A tyrosine sits in the middle of a helical patch on this target, with small hydrophobic side chains beside it and charged ones around the rim. The protein is a wheat PRORP domain-containing protein, specifically its pentacotripeptide-repeat region, and the binder is a nanobody.

Target sequence: MMEHNGLTPDEQSYTVLTGALCKAGRREEAYSFLVRKGVPLTKIQYTTLIDGFSKAGNSDIAAALIESMVSEGCTPDKYTYSVLLHALCKQKKLREAFPILDQMTQRGIKCTTVAYTTLMNEMLREGKEDRAKRMFDEMVS

Starting nanobody: QVQLQESGGGLVQAGGSLRLSCAASGNPRLLFLMGWYRQAPGKEREFVAAIWTSGTTDYADSVKGRFTISRDNAKNTVYLQMNSLKPEDTAVYYCASGRGDYWGQGTQVTVSS

A model of the two together, with the target as the first chain:
């Protein structure tokens, strides 16, 4: 039974297709396809979509997809948030990262070490030393 | 959060037309994808059409060519123009945001032969 792997055969195929479409820049098509299937999206599918929209500069859609995860009872984890945070830092959108960090804190989710390091470096470049120190303290605690 | 209010349902003869409206309020970030679903008596709710803020649309095969979804982003309102209506289109039509994270109350469409 494919279900004992935590995914059905259709879910595994949908995940592969979602990744391929996102890699091809067809993110809206990937999401619409999953919506038409009418089954709950998996955490992997959500994270793949969030990564795709984040890299394309659609951070508002990526953030809304995280909210959709929560409303469906699918719990975002540190990897879910890290793809969005990494993209925001790369795009020099540090101001948009702060609400995401606040949301993570409210949900008890710590960033990945890589995400913390990336954010700390960007905060130091912008002269936000107090915030960078708080992030360091959070990372090592 | 989001509140959705459908309107425009009613009774119409086969071959006729109706235009449904869905006014959305609340967090506009959650309105990036909006759509219509329908549920006939004794049947499961089914997808009808969806539209992105970008204007990209998607339709169920059963309504392609007859139904047109559109949106006015300034008014946060989504429309479903239903032409060439058939008795099998009889259902309660629901407006939804995203994957159905938020739903309206539904509006009845009845197509008589």
């Amino acid at each position: 039974m494919m279900e004992h792997n935590g995914l059905t055969p259709d879910e595994q195929s949908y995940t592969v297709l979602t990744g391929a479409l996102c890699k091809a820049g067809r993110r809206e098509e990937a999401y619409s396809f999953l919506v038409r299937k009418g089954v709950p999206l998996t955490k992997i599918q959500y994270t793949t979509l969030i990564d795709g929209f984040s890299k394309a500069g659609n951070s508002d859609i990526a953030a809304a997809l995280i909210e959709s995860m929560v409303s469906e009872g699918c719990t975002p984890d540190k990897y879910t948030y890290s793809v969005l945070l990494h993209a925001l830092c790369k795009q020099k959108k540090l101001r948009e990262a702060f609400p995401i960090l606040d949301q993570m804190t409210q949900r008890g989710i710590k960033c990945t070490t890589v995400a913390y390091t990336t954010l700390m470096n960007e905060m130091l470049r912008e002269g936000k030393e107090d915030r960078a120190k708080r992030m360091f303290d959070e990372m090592v605690s | 959060q989001v509140q959705l209010q459908e309107s425009g349902g009613g009774l119409v003869q086969a071959g006729g037309s109706l235009r449904l409206s869905c006014a959305a309020s609340g967090n506009p970030r959650l309105l990036f994808l909006m759509g219509w679903y329908r549920q006939a008596p004794g049947k499961e709710r089914e997808f009808v059409a969806a539209i992105w803020t970008s204007g990209t649309t998607d339709y169920a095969d059963s309504v392609k060519g007859r139904f047109t979804i559109s949106r006015d982003n300034a008014k946060n309102t989504v429309y479903l123009q239903m032409n060439s209506l058939k008795p099998e289109d009889t259902a309660v039509y629901y407006c939804a945001s995203g994957r159905g994270d938020y739903w309206g109350q539904g509006t009845q469409v009845t197509v008589s032969s």

Every structure and verdict here reflects a computer model's picture of the interface rather than an experiment. Numbering runs sequentially along each chain, not by an antibody scheme. Mutations are always in the nanobody, and each round builds on the parent sequence, the best design so far.

## Round 1: Two arginines

What does R29→G/R99→Q do? It is predicted to be deleterious. In the parent, R29 in CDR1 rests against target D60. R99 in CDR3 lies along target Y31, V35 and L41, hydrogen-bonds to the V39 backbone and forms a salt bridge with E72. The variant has no reliable pose, perhaps because two positive charges vanish opposite acidic residues.

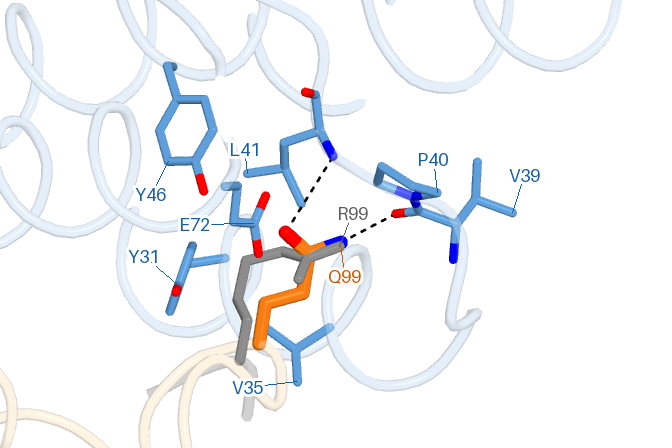
R99→Q near target Y31, V35 and E72, with the old side chain gray, the new one orange and the target blue. Only one of the repeated predictions is pictured each time, with dashes for its possible hydrogen bonds; a bond that most other predictions lack is treated as absent in the text.

## Round 2: Amide and ring

How about R29→N/R99→Y? The pair is predicted to be severely damaging, and the binding mode becomes uncertain. Tyrosine offers a broad packing surface but cannot replace the salt bridge to target E72.

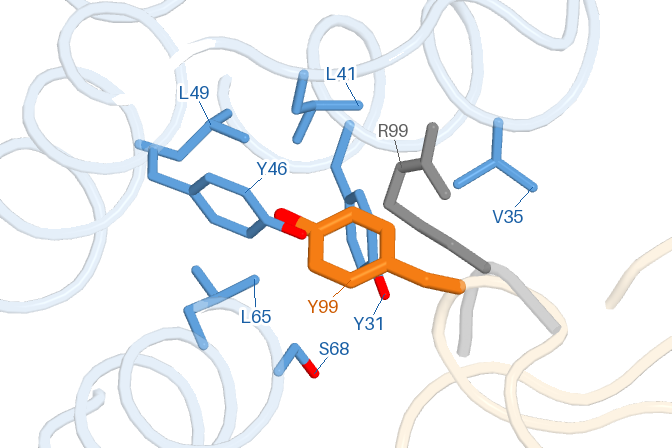
R99→Y among target Y31, V35, L41 and Y46.

## Round 3: Across three loops

Can the nanobody take F32→W/W52→E/T56→N/D101→Q? The set is computed to be highly unfavorable, with no dependable pose. The parent's F32 covers target Y31, I61, A64 and L65, while W52 and T56 in CDR2 both touch target E28. A glutamate at 52 plausibly trades ring packing for charge repulsion.

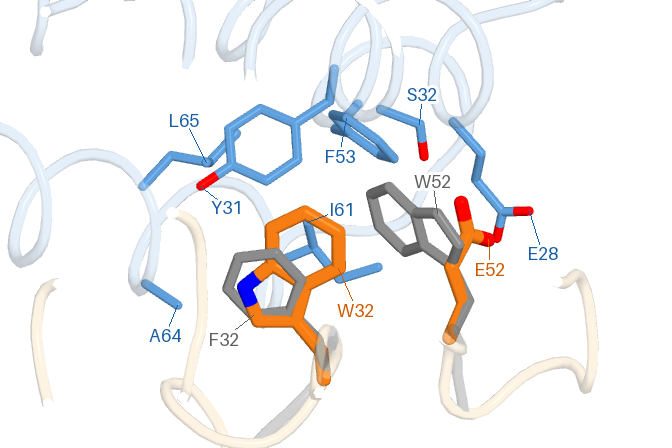
F32→W/W52→E overlaid on the parent's pose, near target E28, Y31 and I61.

## Round 4: Within chemical families

What happens with W52→F/R99→K? This is predicted to be beneficial and becomes the parent sequence. F52 still packs against target E28 and Y31 but gives up target F53 and a hydrogen bond to target S32, which now bonds to the nanobody's D58. K99 keeps target V35, L41 and the E72 salt bridge while releasing Y31 and V39. Smaller side chains with similar chemistry may fit more easily, though neither is tested alone.

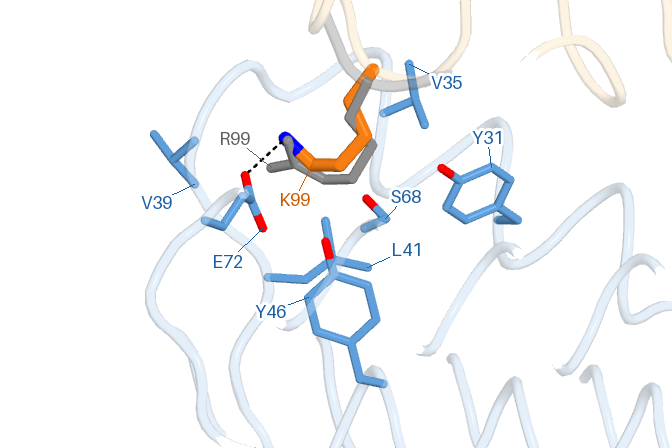
R99→K beside target V35, L41 and E72.

## Round 5: Charges in CDR2

Where does T56→K/D58→N lead? It is predicted to be strongly deleterious. The parent's T56 hydrogen-bonds to target E28, and D58 bonds to target S32 and pairs with R36. Lysine might seem a good match for E28, but asparagine cannot keep the salt bridge, and no convincing pose emerges.

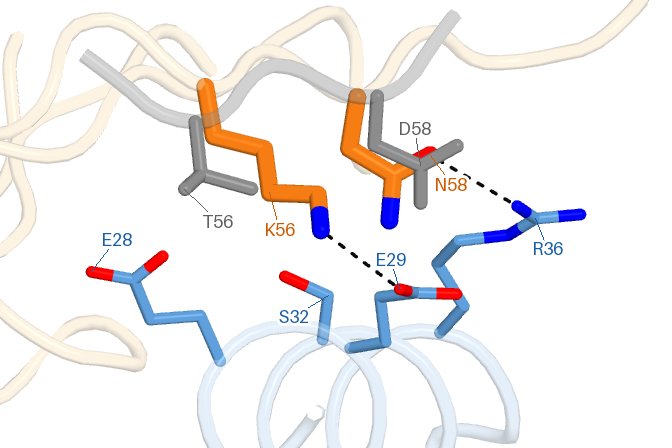
T56→K/D58→N near target E28, S32 and R36.

## Round 6: Hydrophobic side chains

How does R29→L/L30→F/T56→I/D58→Y fare? The computed effect is very unfavorable, and the placement is unreliable. In this parent R29 forms a salt bridge with target E67, which L30 only grazes. The set removes the groups behind that bridge, the bridge to target R36 and a hydrogen bond to E28, a likely cost.

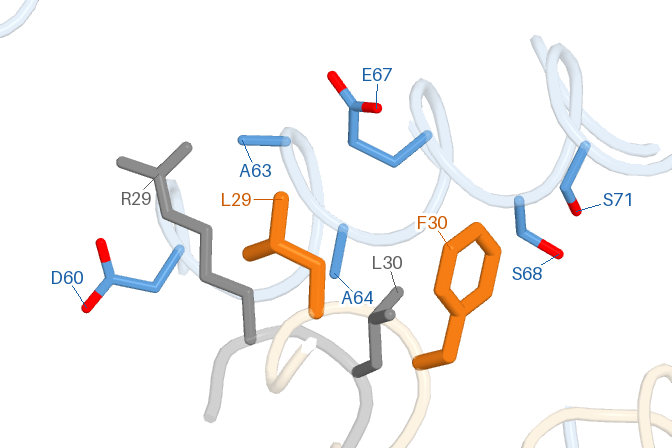
R29→L/L30→F near target D60, A64 and E67.

## Round 7: Methionine and tryptophan

What comes of F32→M/F52→W? The combination is predicted to be badly damaging and yields no trustworthy pose. Tryptophan at 52 docked in the starting design, so suspicion falls partly on flexible methionine replacing the ring against target Y31 and I61. The two effects cannot be separated.

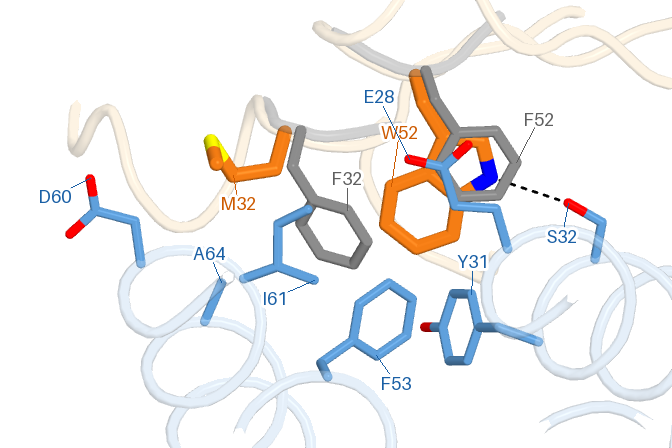
F32→M/F52→W around target E28, Y31 and I61.

## Round 8: Three aspartates

Does R29→I/F52→D/S54→D/T56→D suit the site? It is computed to be markedly unfavorable, leaving the pose unresolved. The parent's F52, S54 and T56 all contact target E28, the latter two through hydrogen bonds. Three carboxylates there would probably repel it.

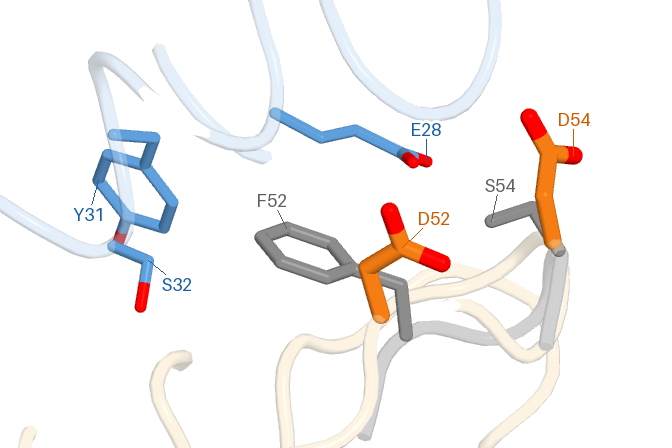
F52→D/S54→D placed on the parent's pose beside target E28, Y31 and S32.

## Round 9: Shifting bulk

And F32→M/F52→A/D58→E/G98→R? A heavily deleterious effect is predicted, without a settled binding mode. Both rings that touch target Y31 disappear. Arginine may also be crowded where the nanobody's G98 only brushes target Y31 and V35.

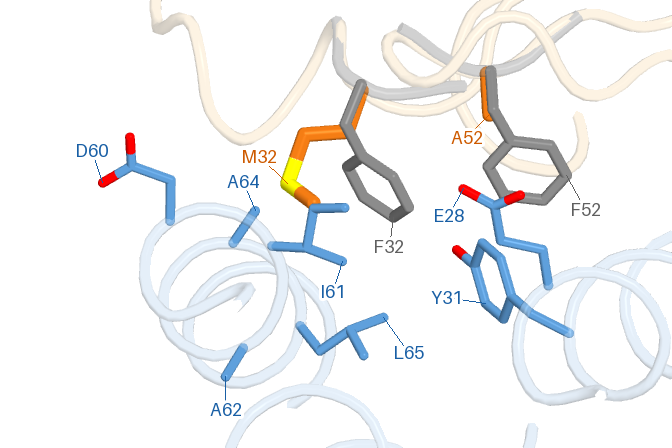
F32→M/F52→A superimposed on the parent's pose, near target E28, Y31 and I61.

## Round 10: Two isoleucines

What is the effect of F32→I/K99→I? It is predicted to be very damaging. Both positions face hydrophobic target residues, yet the model cannot place the variant with confidence. Branched isoleucine may fit poorly, and it cannot pair with target E72 as K99 does.

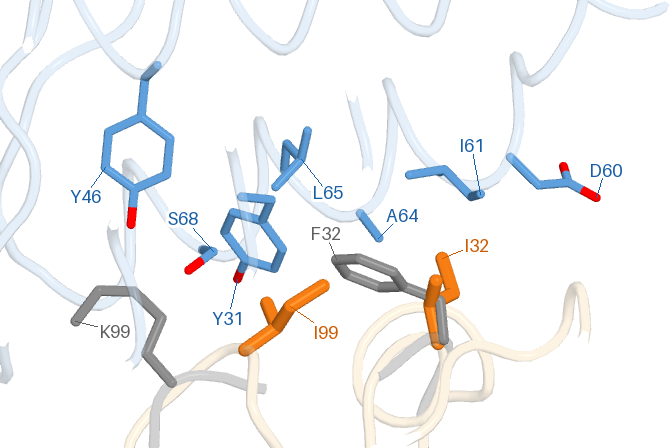
F32→I/K99→I laid over the parent's pose, near target Y31, Y46 and I61.

## Round 11: Isoleucine and serine

How does the site respond to R29→I/K99→S? The result is computed to be unfavorable, though the complex holds a pose. I29 touches target D60 instead of A64 and E67. S99 hydrogen-bonds to target Y46 and E72, with a backbone bond to Y31. These bonds apparently do not repay two lost salt bridges and the packing against target V35 and L41.

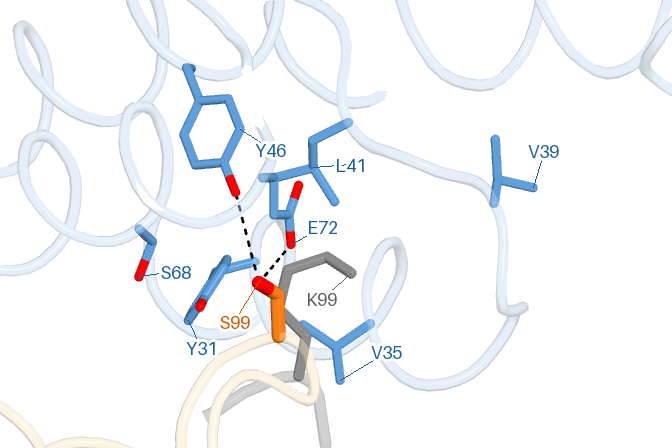
K99→S near target Y31, Y46 and E72.

## Round 12: Two glutamates

What follows from F32→E/D101→E? The pair is predicted to be advantageous and is carried forward. E101 hydrogen-bonds to target S68, which D101 only skimmed, and framework F47 picks up target V35. Meanwhile E32 keeps target I61, loses Y31, A64 and L65, and sits beside like-charged D60. The contacts do not fully explain the gain.

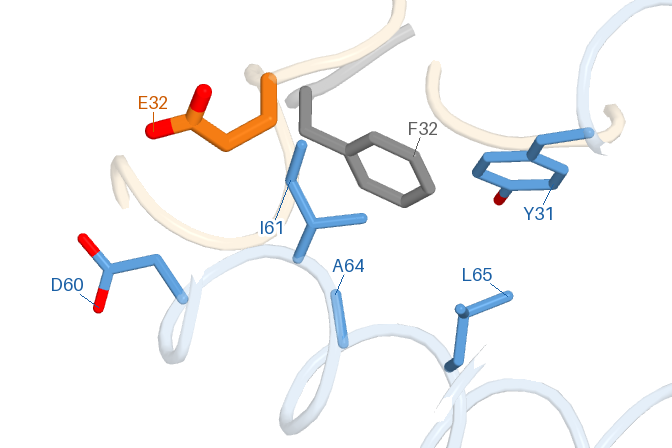
F32→E near target Y31, D60 and I61.

## Round 13: Reshaping CDR1 and CDR2

What does R29→T/L30→F/L33→I/F52→L bring? It is predicted to be sharply deleterious, with no credible pose. The parent's R29 now lies against target D60 and A63, while L33 and F52 both touch target Y31. Losing the charge and reshaping the cover over that tyrosine could each contribute.

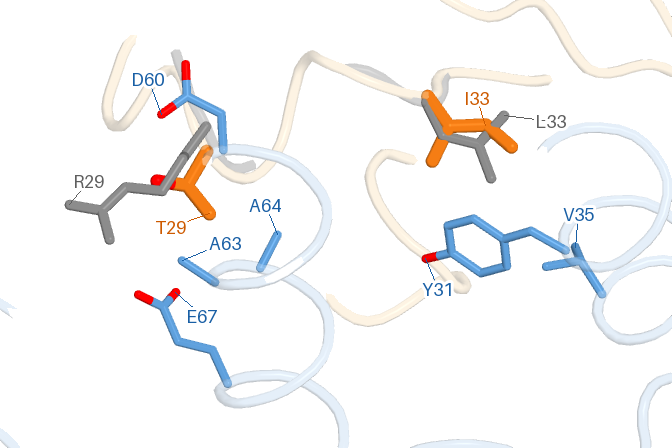
R29→T/L33→I set on the parent's pose, near target Y31, D60 and A63.

## Round 14: Three phenylalanines

How does E32→F/L33→F/K99→F/E101→D turn out? It is computed to be unfavorable. Packing looks generous: F32 regains target Y31 and A64, F33 spans target Y31, S32 and V35, and F99 nestles among target residues including L34, L41, Y46 and L49. But the salt bridge to target E72 is gone, and D101, though bonded to target S68 and S71, sits against that same acid. Charge may outweigh the added packing.

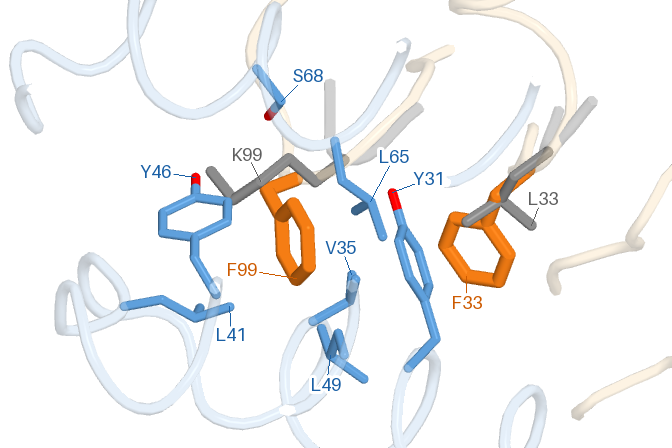
L33→F/K99→F among target Y31, V35, L41 and Y46.

## Round 15: Around the rim

What about R29→Y/T56→V/D58→M/Y59→R? The prediction is severely damaging, and the docking is doubtful. Valine lacks the hydroxyl that bonds to target E28. Methionine cannot pair with target R36, and R59 would put a positive charge near it, plausibly turning attraction into repulsion.

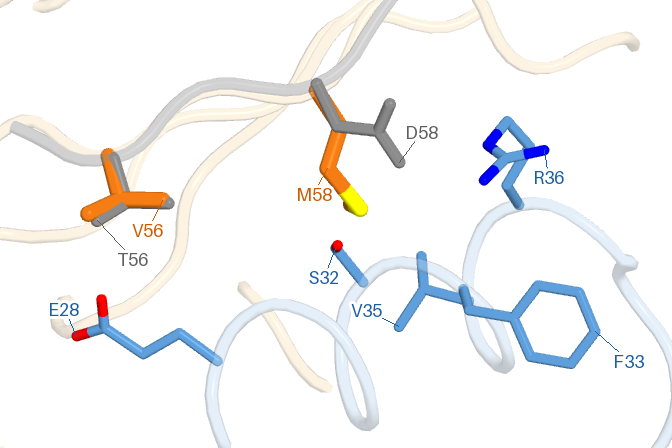
T56→V/D58→M overlaid on the parent's pose, near target E28, S32 and R36.

## Round 16: A proline in CDR3

Is R29→K/L30→S/F52→Y/K99→P a fit? It is computed to be strongly unfavorable, with no firm pose. The changes at 29 and 52 are conservative, but serine shrinks the side chain touching target A64. Proline removes the partner of target E72 and may distort the loop.

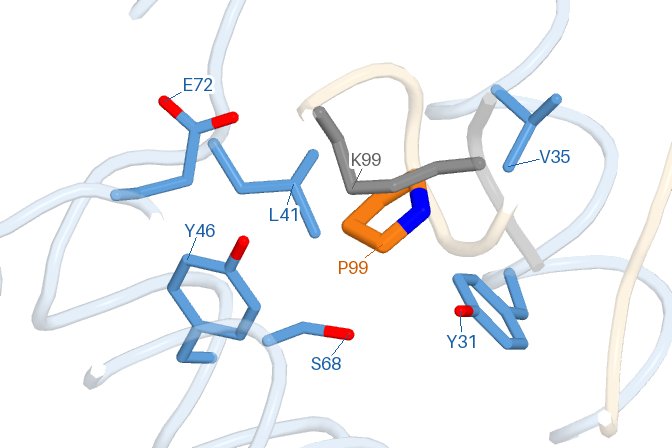
K99→P near target V35, L41 and E72.

## Round 17: Four neighbors in CDR1

What does L30→F/L31→R/E32→F/L33→Y change? The set is predicted to be beneficial and is kept. F32 packs on target Y31, I61 and A64, removing the acid beside D60. Y33 extends from target Y31 to S32 and V35 and hydrogen-bonds to S32. F30 stays on target A64, and the nanobody's R31 makes no lasting contact. R29 shifts from target D60 to E67, and K99 gains a backbone bond to target Y31. Extra aromatic packing with K99 retained is a plausible explanation.

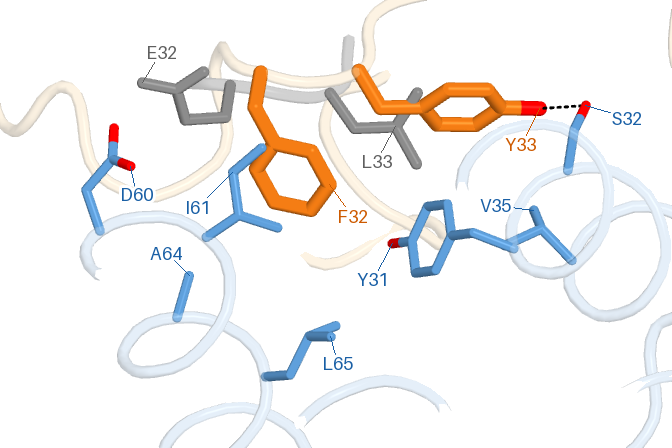
E32→F/L33→Y against target Y31, S32, V35 and I61.

## What this target wants

The round 17 design is the best overall, predicted to be far better than the start and with a confidently modelled interface. Its net mutations are L30→F/L31→R/L33→Y/W52→F/R99→K/D101→E.

Final nanobody: QVQLQESGGGLVQAGGSLRLSCAASGNPRFRFYMGWYRQAPGKEREFVAAIFTSGTTDYADSVKGRFTISRDNAKNTVYLQMNSLKPEDTAVYYCASGKGEYWGQGTQVTVSS

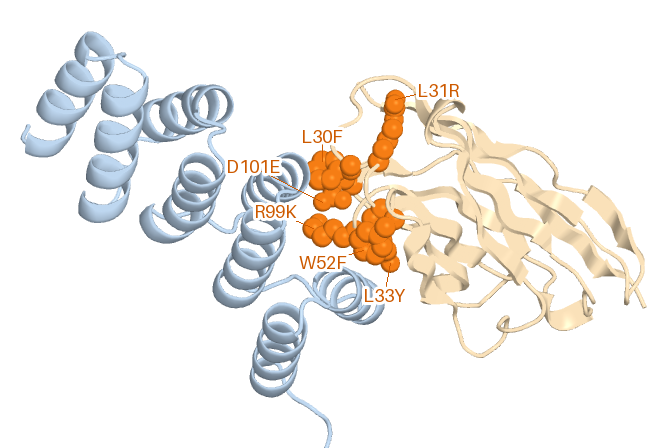
The final complex, with the target pale blue, the nanobody pale orange and side chains that differ from the start as orange spheres.

Mutations always came in groups, so these preferences are inferences. At the center, the predictions favor aromatics around target Y31: F52, Y33 with its hydrogen bond to target S32, and F32 reaching target I61 and A64. Position 32 is the least certain, since glutamate there also appears in an improved design.

At the rim, the predictions favor matched polar partners: K99 for target E72, D58 for target R36 and S32, R29 near target D60 or E67, hydroxyls at 54 and 56 for target E28, and E101 for target S68.

They argue against acids in CDR2 facing target E28, non-aromatic residues at 52, and trading the charges at 29, 58 or 99 for neutral side chains, even ones that pack more extensively.